# Fitting a nanobody to a YafQ family toxin

The site on this bacterial type II toxin-antitoxin protein mixes exposed aromatic and aliphatic side chains with lysines, arginines and an aspartate. A binder has to cover the greasy parts without stripping water from charges it cannot pair.

Target: MMKIRFKKSFWKYYAKLTSKQRKAVDRAIVIFRKDPFSPKLRNHSLRGKLSDERSIVAGYDLRIIFREEGGYCLVIMITVGTHDEVYK

Starting nanobody: QVQLQESGGGSVQAGGSLRLSCVASGSIRGPILMDWYRQAPGKQRELVAGIFGTGFINYGDFVKGRFTISRDNAKNTVYLQMDSLKPEDTAVYYCAAYILTPSGNVYEYWGHGTQVTVSS

Predicted complex (target, then binder):
């Protein structure tokens, strides 16, 4: 069973989101809890197979950055923001 | 400081119902995510249901429509209505939450757990 933890940085940026953006993020987390590989999330590695960071889509322009351990036994949600904010 | 308190556990026969409550008390600006987990002896803890401050809900696959999570934001309370209970639902049920405090920080909290026992 997958366990999800959230870093302090995730909540820092989550708190700055608009109401509409928070709904998109929450929906993405709901989908992720069911199936982290749902096509709706576009789950992918940030720097190919050598990177331990991954990205999912949350709504139109938002991304959640995370890493996983043990084949998704543990997931750490690192940060959230717009495409430009998270890829700088 | 925030505290989570579960209540409503107990013993019922298979097919019965129970309603669990989890009250968050203390200095709270708002719950972000409130979850119910359960753990049976010798098994790993598993998500039963979760509800976000925005209203989005998860259920664990084993729930299969038998349980309903709901909340009362004014009371910072989450409920778990458990219907059609089976012996396999016997476990300690834990409330967990990510809660925004007046300092602007979000912290993770856990309750002490409440025992649910379903006899055949």
């Amino acid at each position: 069973m997958m366990k999800i933890r959230f870093k302090k940085s995730f909540w820092k940026y989550y708190a700055k989101l608009t109401s509409k953006q928070r709904k998109a993020v929450d929906r993405a987390i709901v989908i992720f809890r069911k199936d982290p590989f749902s096509p709706k999330l576009r789950n992918h590695s940030l720097r190919g197979k050598l990177s331990d960071e991954r990205s999912i889509v949350a709504g139109y322009d938002l991304r959640i950055i995370f890493r996983e351990e043990g084949g998704y036994c543990l997931v750490i949600m690192i940060t959230v923001g717009t495409h430009d904010e998270v890829y700088k | 400081q925030v505290q989570l308190q579960e209540s409503g556990g107990g013993s019922v026969q298979a097919g019965g119902s129970l309603r669990l409550s989890c009250v968050a008390s203390g200095s709270i600006r708002g719950p972000i995510l409130m979850d119910w987990y359960r753990q049976a002896p010798g098994k790993q803890r598993e998500l039963v249901a979760g509800i976000f401050g925005t209203g989005f809900i998860n259920y664990g696959d084993f729930v299969k429509g038998r349980f309903t999570i709901s909340r009362d934001n004014a009371k910072n309370t989450v409920y778990l209505q458990m219907d059609s209970l089976k012996p396999e639902d016997t476990a300690v049920y834990y409330c967990a939450a990510y809660i925004l405090t007046p300092s602007g920080n979000v912290y993770e909290y856990w309750g002490h757990g409440t025992q649910v026992t379903v006899s055949s």

All structures and binding effects here come from computer models, with nothing measured. Numbering is sequential along each chain, rather than by an antibody scheme. Each round mutates the reference, meaning the best design so far.

## CDR2 and the helical face

Round 1 makes Ile57→Pro and Tyr59→Asn in CDR2, where the original residues only graze the target's Val30 and Lys34, respectively. The variant is predicted to bind far less strongly than the reference. Pro57 still grazes Val30, but Asn59 has no lasting contact. Binder residues Phe52 and Asn58 lose interactions with Val30, and Asp61 loses its salt bridge to Lys34. Either mutation might distort CDR2.

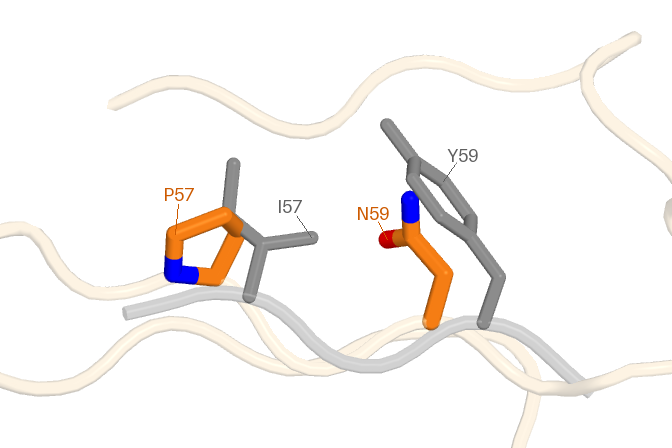
Ile57→Pro and Tyr59→Asn, with old side chains gray and new ones orange; target residues, blue in close-ups, are too distant to appear here. The close-ups each come from a single predicted structure, whose polar contacts are dashed; the text follows the consensus of the predictions, so the two can differ.

Round 2 pairs Phe56→Met in CDR2 with Leu100→Val in CDR3. Phe56 lies against the target's Lys23, Asp26 and Arg27, while Leu100 has no stable contact. The predicted outcome is a gain of affinity, and both mutations carry forward. Met56 keeps Asp26 and Arg27, Val100 makes no lasting contact, and the binder's Asn58 loses some interactions. The contacts do not explain the gain.

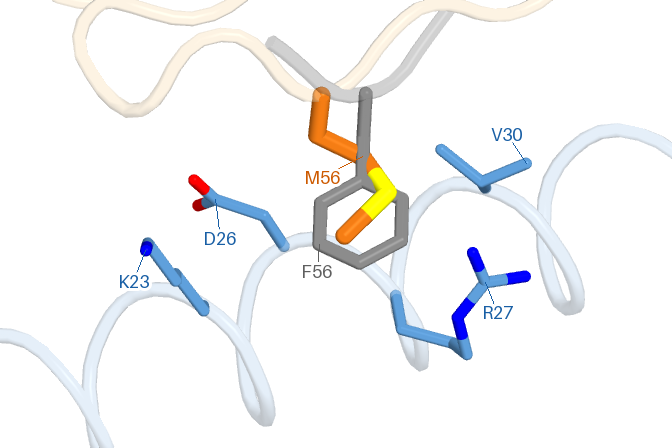
Phe56→Met beside target Lys23, Asp26, Arg27 and Val30.

Round 3 tries Thr54→Arg. This CDR2 threonine nestles against the target's Arg22, Lys23 and Asp26, hydrogen bonding to the aspartate. The model suggests much looser binding, and it finds no reliable placement for the nanobody. Arginine could in principle pair with Asp26, but is probably too long and too close to two positive side chains.

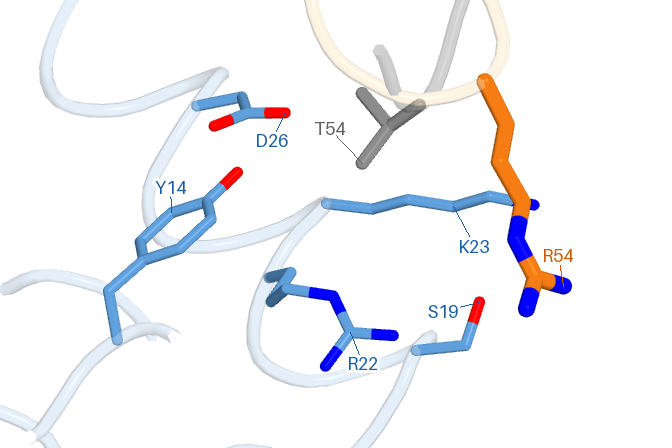
Thr54→Arg, overlaid on the earlier pose, with target Tyr14, Ser19, Arg22, Lys23 and Asp26.

## The aromatic patch and the Asp26 site

Round 4 makes Tyr98→Lys in CDR3, replacing a ring that rests on the target's Phe6 and Trp11. This greatly destabilizes the modeled complex. Lys98 retains only Trp11, and likely offers the aromatic patch less surface while adding a charge that is costly to bury.

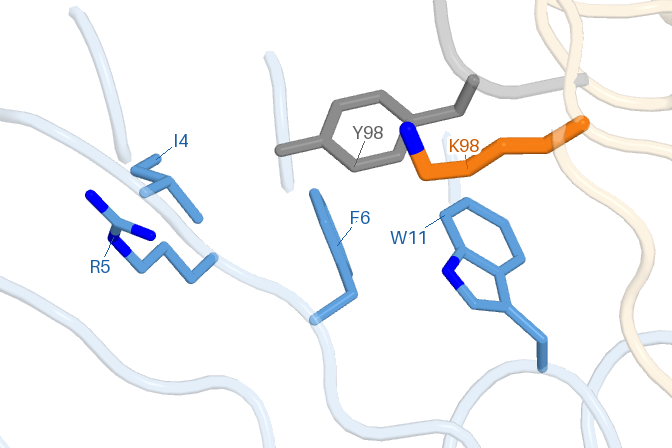
Tyr98→Lys with target Ile4, Arg5, Phe6 and Trp11.

Round 5 combines Thr54→Ala, at the Asp26 hydrogen bond, with Tyr59→Phe, whose backbone bonds to the target's Lys34 in this reference. Predicted binding is far weaker. Phe59 preserves the backbone bond, whereas Ala54 merely brushes Asp26. The missing threonine hydroxyl and packing are the likelier cause, though the pair cannot prove it.

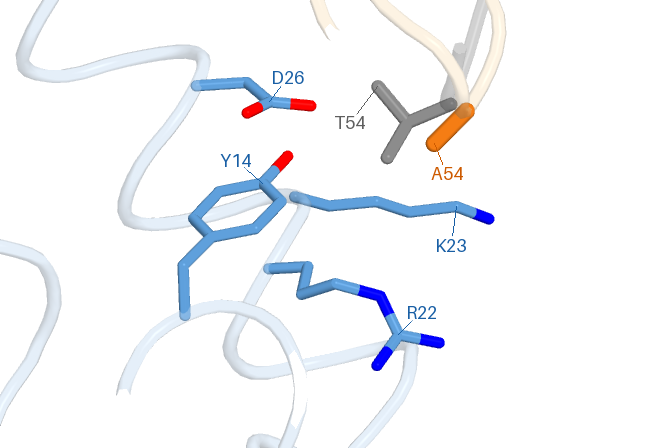
Thr54→Ala with target Tyr14, Arg22, Lys23 and Asp26.

Round 6 tests Ile32→Phe in CDR1, where isoleucine contacts the target's Trp11 and Tyr14. Affinity is predicted to rise, making this the new reference. Phe32 keeps both partners and also reaches Ala15 and Arg22. The larger, flat ring plausibly covers this aromatic stretch of helix more completely.

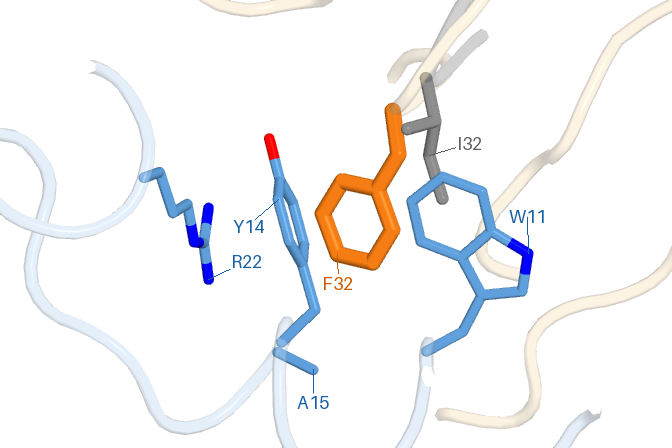
Ile32→Phe with target Trp11, Tyr14, Ala15 and Arg22.

Round 7 joins Thr54→Ala with Glu108→Gly in CDR3. Thr54 still bonds to Asp26, while Glu108, initially salt-bridged to the target's Arg5, now only skims it. Modeled binding loosens sharply, and no dependable pose emerges. Ala54 is common to this round and round 5, which casts suspicion on it, although glycine could also make CDR3 too flexible.

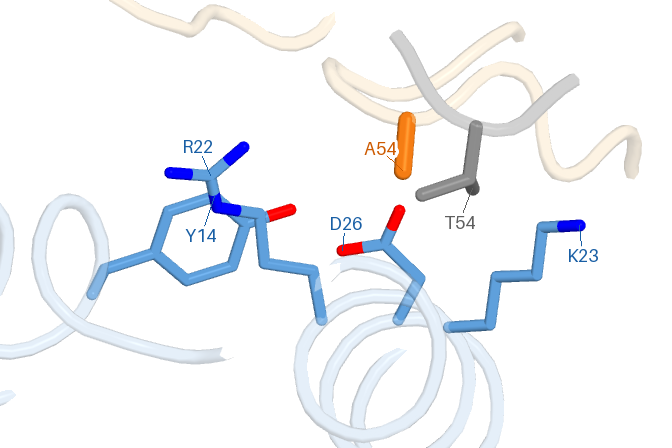
Thr54→Ala near target Tyr14, Arg22, Lys23 and Asp26.

## The far end of CDR3

Round 8 introduces Val106→Glu where valine touches the target's Trp11. The complex is predicted to be much less stable. Glu106 finds no lasting partner, and contacts shift elsewhere: the binder's Leu33 leaves Phe6 and Trp11, while its Tyr37 gains Met1 and Arg33. A carboxylate probably prefers water to this nonpolar surface, even on a basic target.

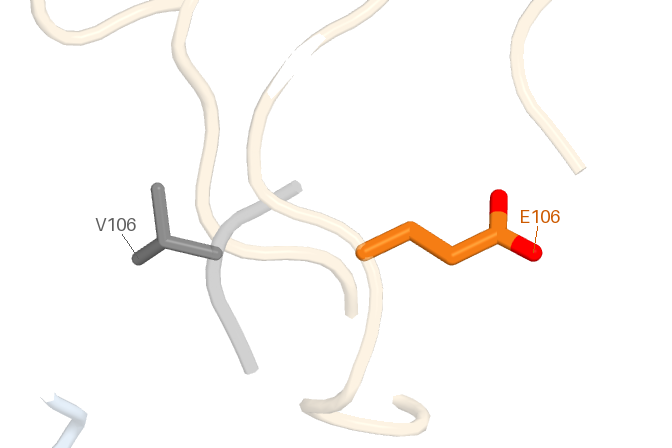
Val106→Glu, with the old binder overlaid on the new pose and no target residue near enough to draw.

Round 9 makes Glu108→Leu, at the position that skims Arg5. The variant is expected to bind more strongly and becomes the reference. Leu108 itself has no steady contact. Elsewhere, the binder's Phe32 trades Ala15 for Phe6, Tyr37 gains Met1, Met56 gains Lys23, and Leu33 leaves the aromatic patch. The effect may be indirect, but similar shifts accompany round 8, so they do not explain it.

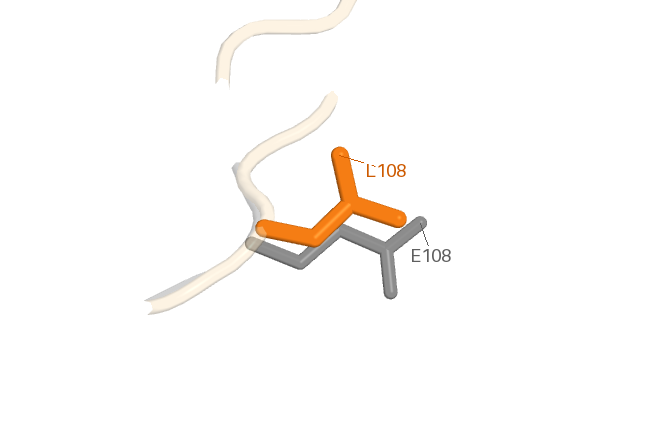
Glu108→Leu, with the old binder overlaid on the new pose and no target residue within drawing range.

## Around Ile29, Val30 and Arg33

Round 10 tries Phe52→Asn, replacing a CDR2 ring seated against the target's Asp26, Ile29 and Val30. The prediction is a large loss of affinity, with the nanobody's placement left uncertain. A small polar amide presumably cannot cover the two aliphatic side chains as phenylalanine does.

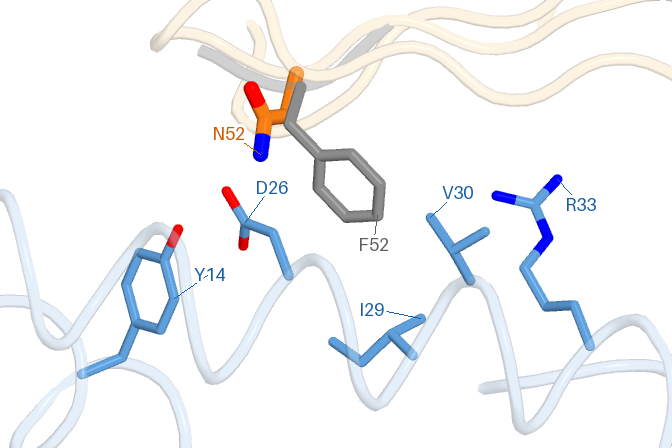
Phe52→Asn, overlaid on the earlier pose, with target Tyr14, Asp26, Ile29, Val30 and Arg33.

Round 11 makes Asp35→Gly in CDR1, where aspartate forms a salt bridge with the target's Arg33. The model indicates far looser binding and settles on no trustworthy pose. Arg33 probably needs that countercharge when the nanobody covers it, though glycine may also weaken the local fold.

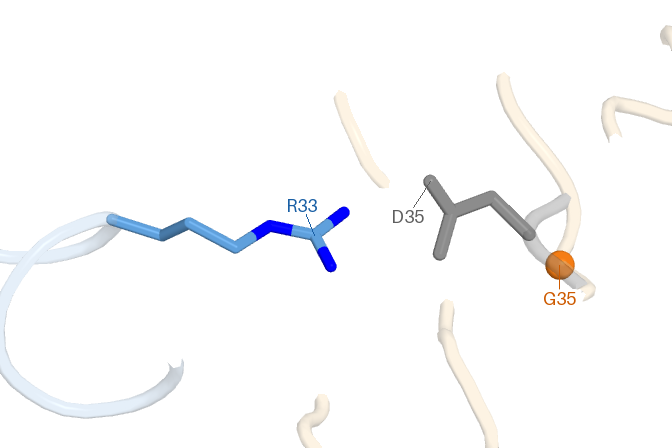
Asp35→Gly, overlaid on the earlier pose, with target Arg33.

## Contacts across CDR2 and CDR3

Round 12 couples Thr54→Asn, at the Asp26 site, with Asn105→Asp in CDR3, which only brushes the target's Lys8. The pair strongly destabilizes the computed complex. Asp105 remains marginal, and Asn54 keeps the hydrogen bond but loses contact with Arg22 and Lys23. Threonine's compact, branched shape may therefore matter alongside its hydroxyl, although the mutations are not separated.

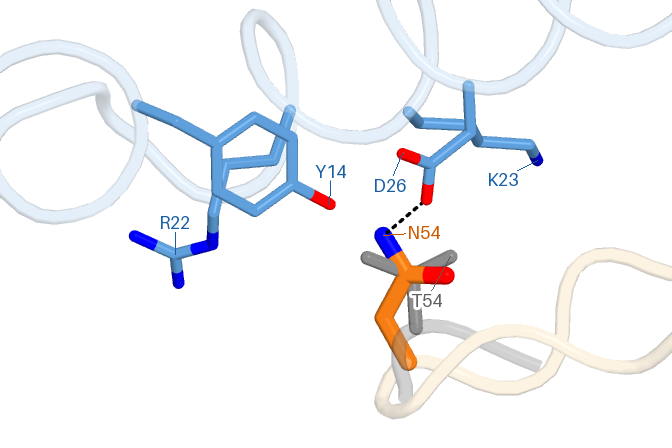
Thr54→Asn with target Tyr14, Arg22, Lys23 and Asp26.

Round 13 tests Ser103→Phe, at a CDR3 position whose backbone hydrogen bonds to the target's Lys8. Predicted binding is about as strong as before, so the reference stands. Phe103 keeps that bond and adds nothing, suggesting that the side chain points away from the target.

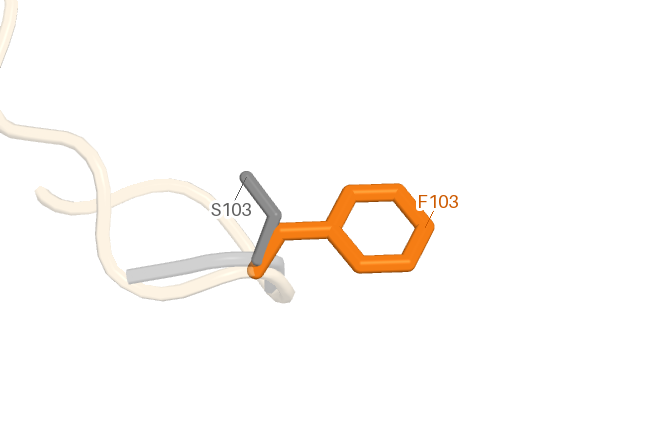
Ser103→Phe, with no target residue close enough to show.

Round 14 makes Ile57→Val and Val106→Leu. Ile57 grazes Val30, while Val106 now contacts both Phe6 and Trp11 on the target. Essentially no change in affinity is predicted, and neither mutation is kept. Val57 loses its faint contact, Leu106 holds both aromatics, and the binder's Phe32 adds Phe10. Taken with round 8, this suggests that nonpolar character matters more than exact size at 106.

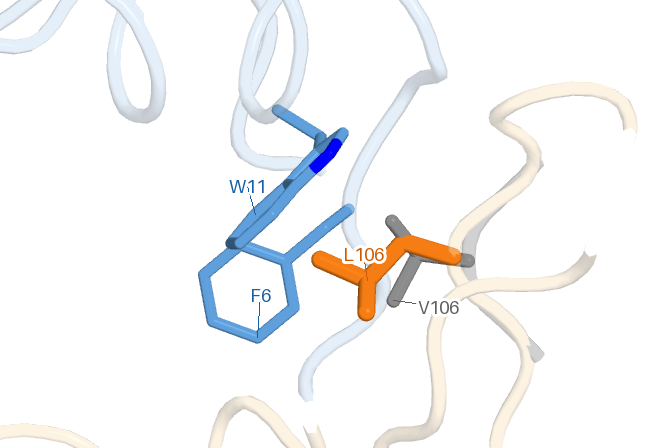
Val106→Leu with target Phe6 and Trp11.

Round 15 combines Val100→Leu with Asn105→Asp. Val100 by now touches the target's Trp11, and Asn105 brushes Lys8. The modeled complex suggests looser binding. Leu100 keeps Trp11, while Asp105 contacts Lys7 and bonds to the Lys8 backbone. Other contacts appear too, but the binder's Tyr98 and Ser103 lose hydrogen bonds to Ile4 and Lys8. CDR3 may be rearranging unfavorably, with neither mutation singled out.

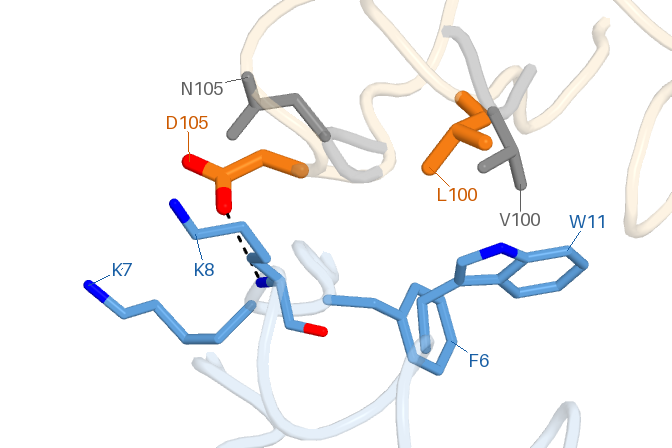
Asn105→Asp and Val100→Leu with target Phe6, Lys7, Lys8 and Trp11.

Round 16 tries Phe52→Asp, again replacing the ring against Asp26, Ile29 and Val30. This severely destabilizes the predicted complex, leaving no convincing pose. As with asparagine, hydrophobic cover is presumably lost, and the new charge may also repel the target's Asp26.

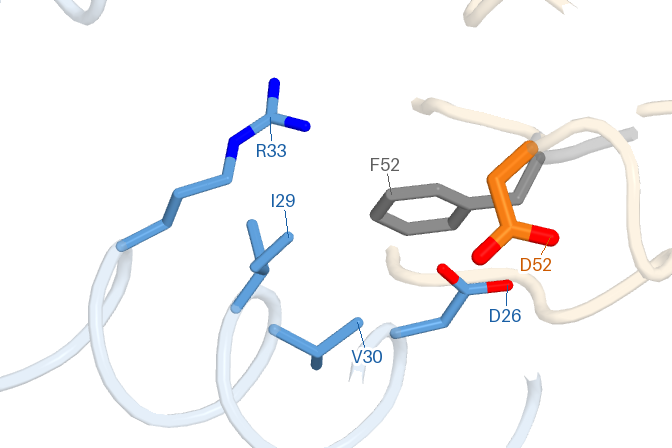
Phe52→Asp, overlaid on the earlier pose, with target Asp26, Ile29, Val30 and Arg33.

Round 17 pairs Met56→Val with Tyr59→Phe. Met56 lies against the target's Lys23, Asp26 and Arg27, while Tyr59 no longer has a steady contact. The variant is predicted to bind more strongly, and both mutations are kept. Val56 retains all three partners and Phe59 has none. In the framework, Tyr37 gains a hydrogen bond to Arg33, Leu47 leaves Arg33, and Asp61 loses its Lys34 salt bridge. Valine may cover the same surface with less flexibility to give up, but its contribution is not isolated.

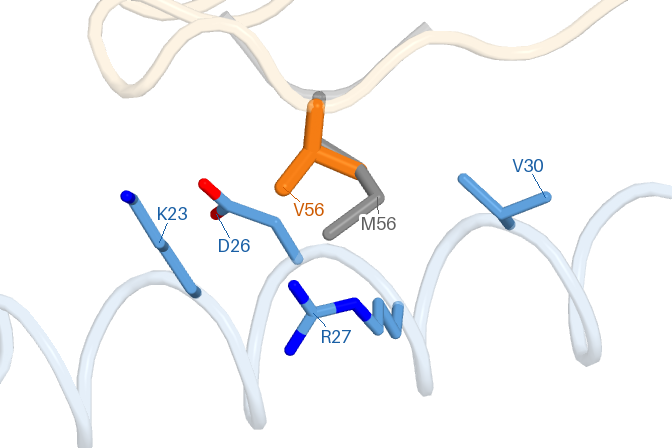
Met56→Val with target Lys23, Asp26, Arg27 and Val30.

## The whole interface

The round 17 design is the best overall, carrying Ile32→Phe, Phe56→Val, Tyr59→Phe, Leu100→Val and Glu108→Leu. Its interface is modeled with confidence, and its predicted binding far exceeds the starting nanobody's.

Final nanobody: QVQLQESGGGSVQAGGSLRLSCVASGSIRGPFLMDWYRQAPGKQRELVAGIFGTGVINFGDFVKGRFTISRDNAKNTVYLQMDSLKPEDTAVYYCAAYIVTPSGNVYLYWGHGTQVTVSS

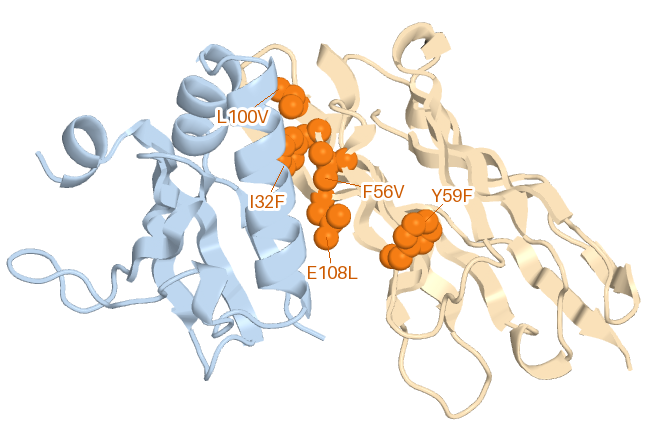
The final complex, with the target pale blue, the binder pale orange and side chains changed from the start as orange spheres.

The predictions favor nonpolar cover for the target's Phe6, Trp11 and Tyr14, supplied by aromatic rings at binder positions 32 and 98 and an aliphatic side chain at 106. Along the helix spanning Arg22 to Arg33, they favor Phe52 over Ile29 and Val30, compact Thr54 bonding to Asp26, and Asp35 pairing with Arg33. Valine at 56 and 100 belongs to the favored combination, although neither is tested alone.

At the margins, position 103 tolerates bulk, and 108 does better as leucine than glutamate. The changes to avoid, by these models, are charges at 98 or 106, small polar residues at 52, removal of the carboxylate at 35, and probably any replacement of Thr54 or the proline and asparagine pair at 57 and 59.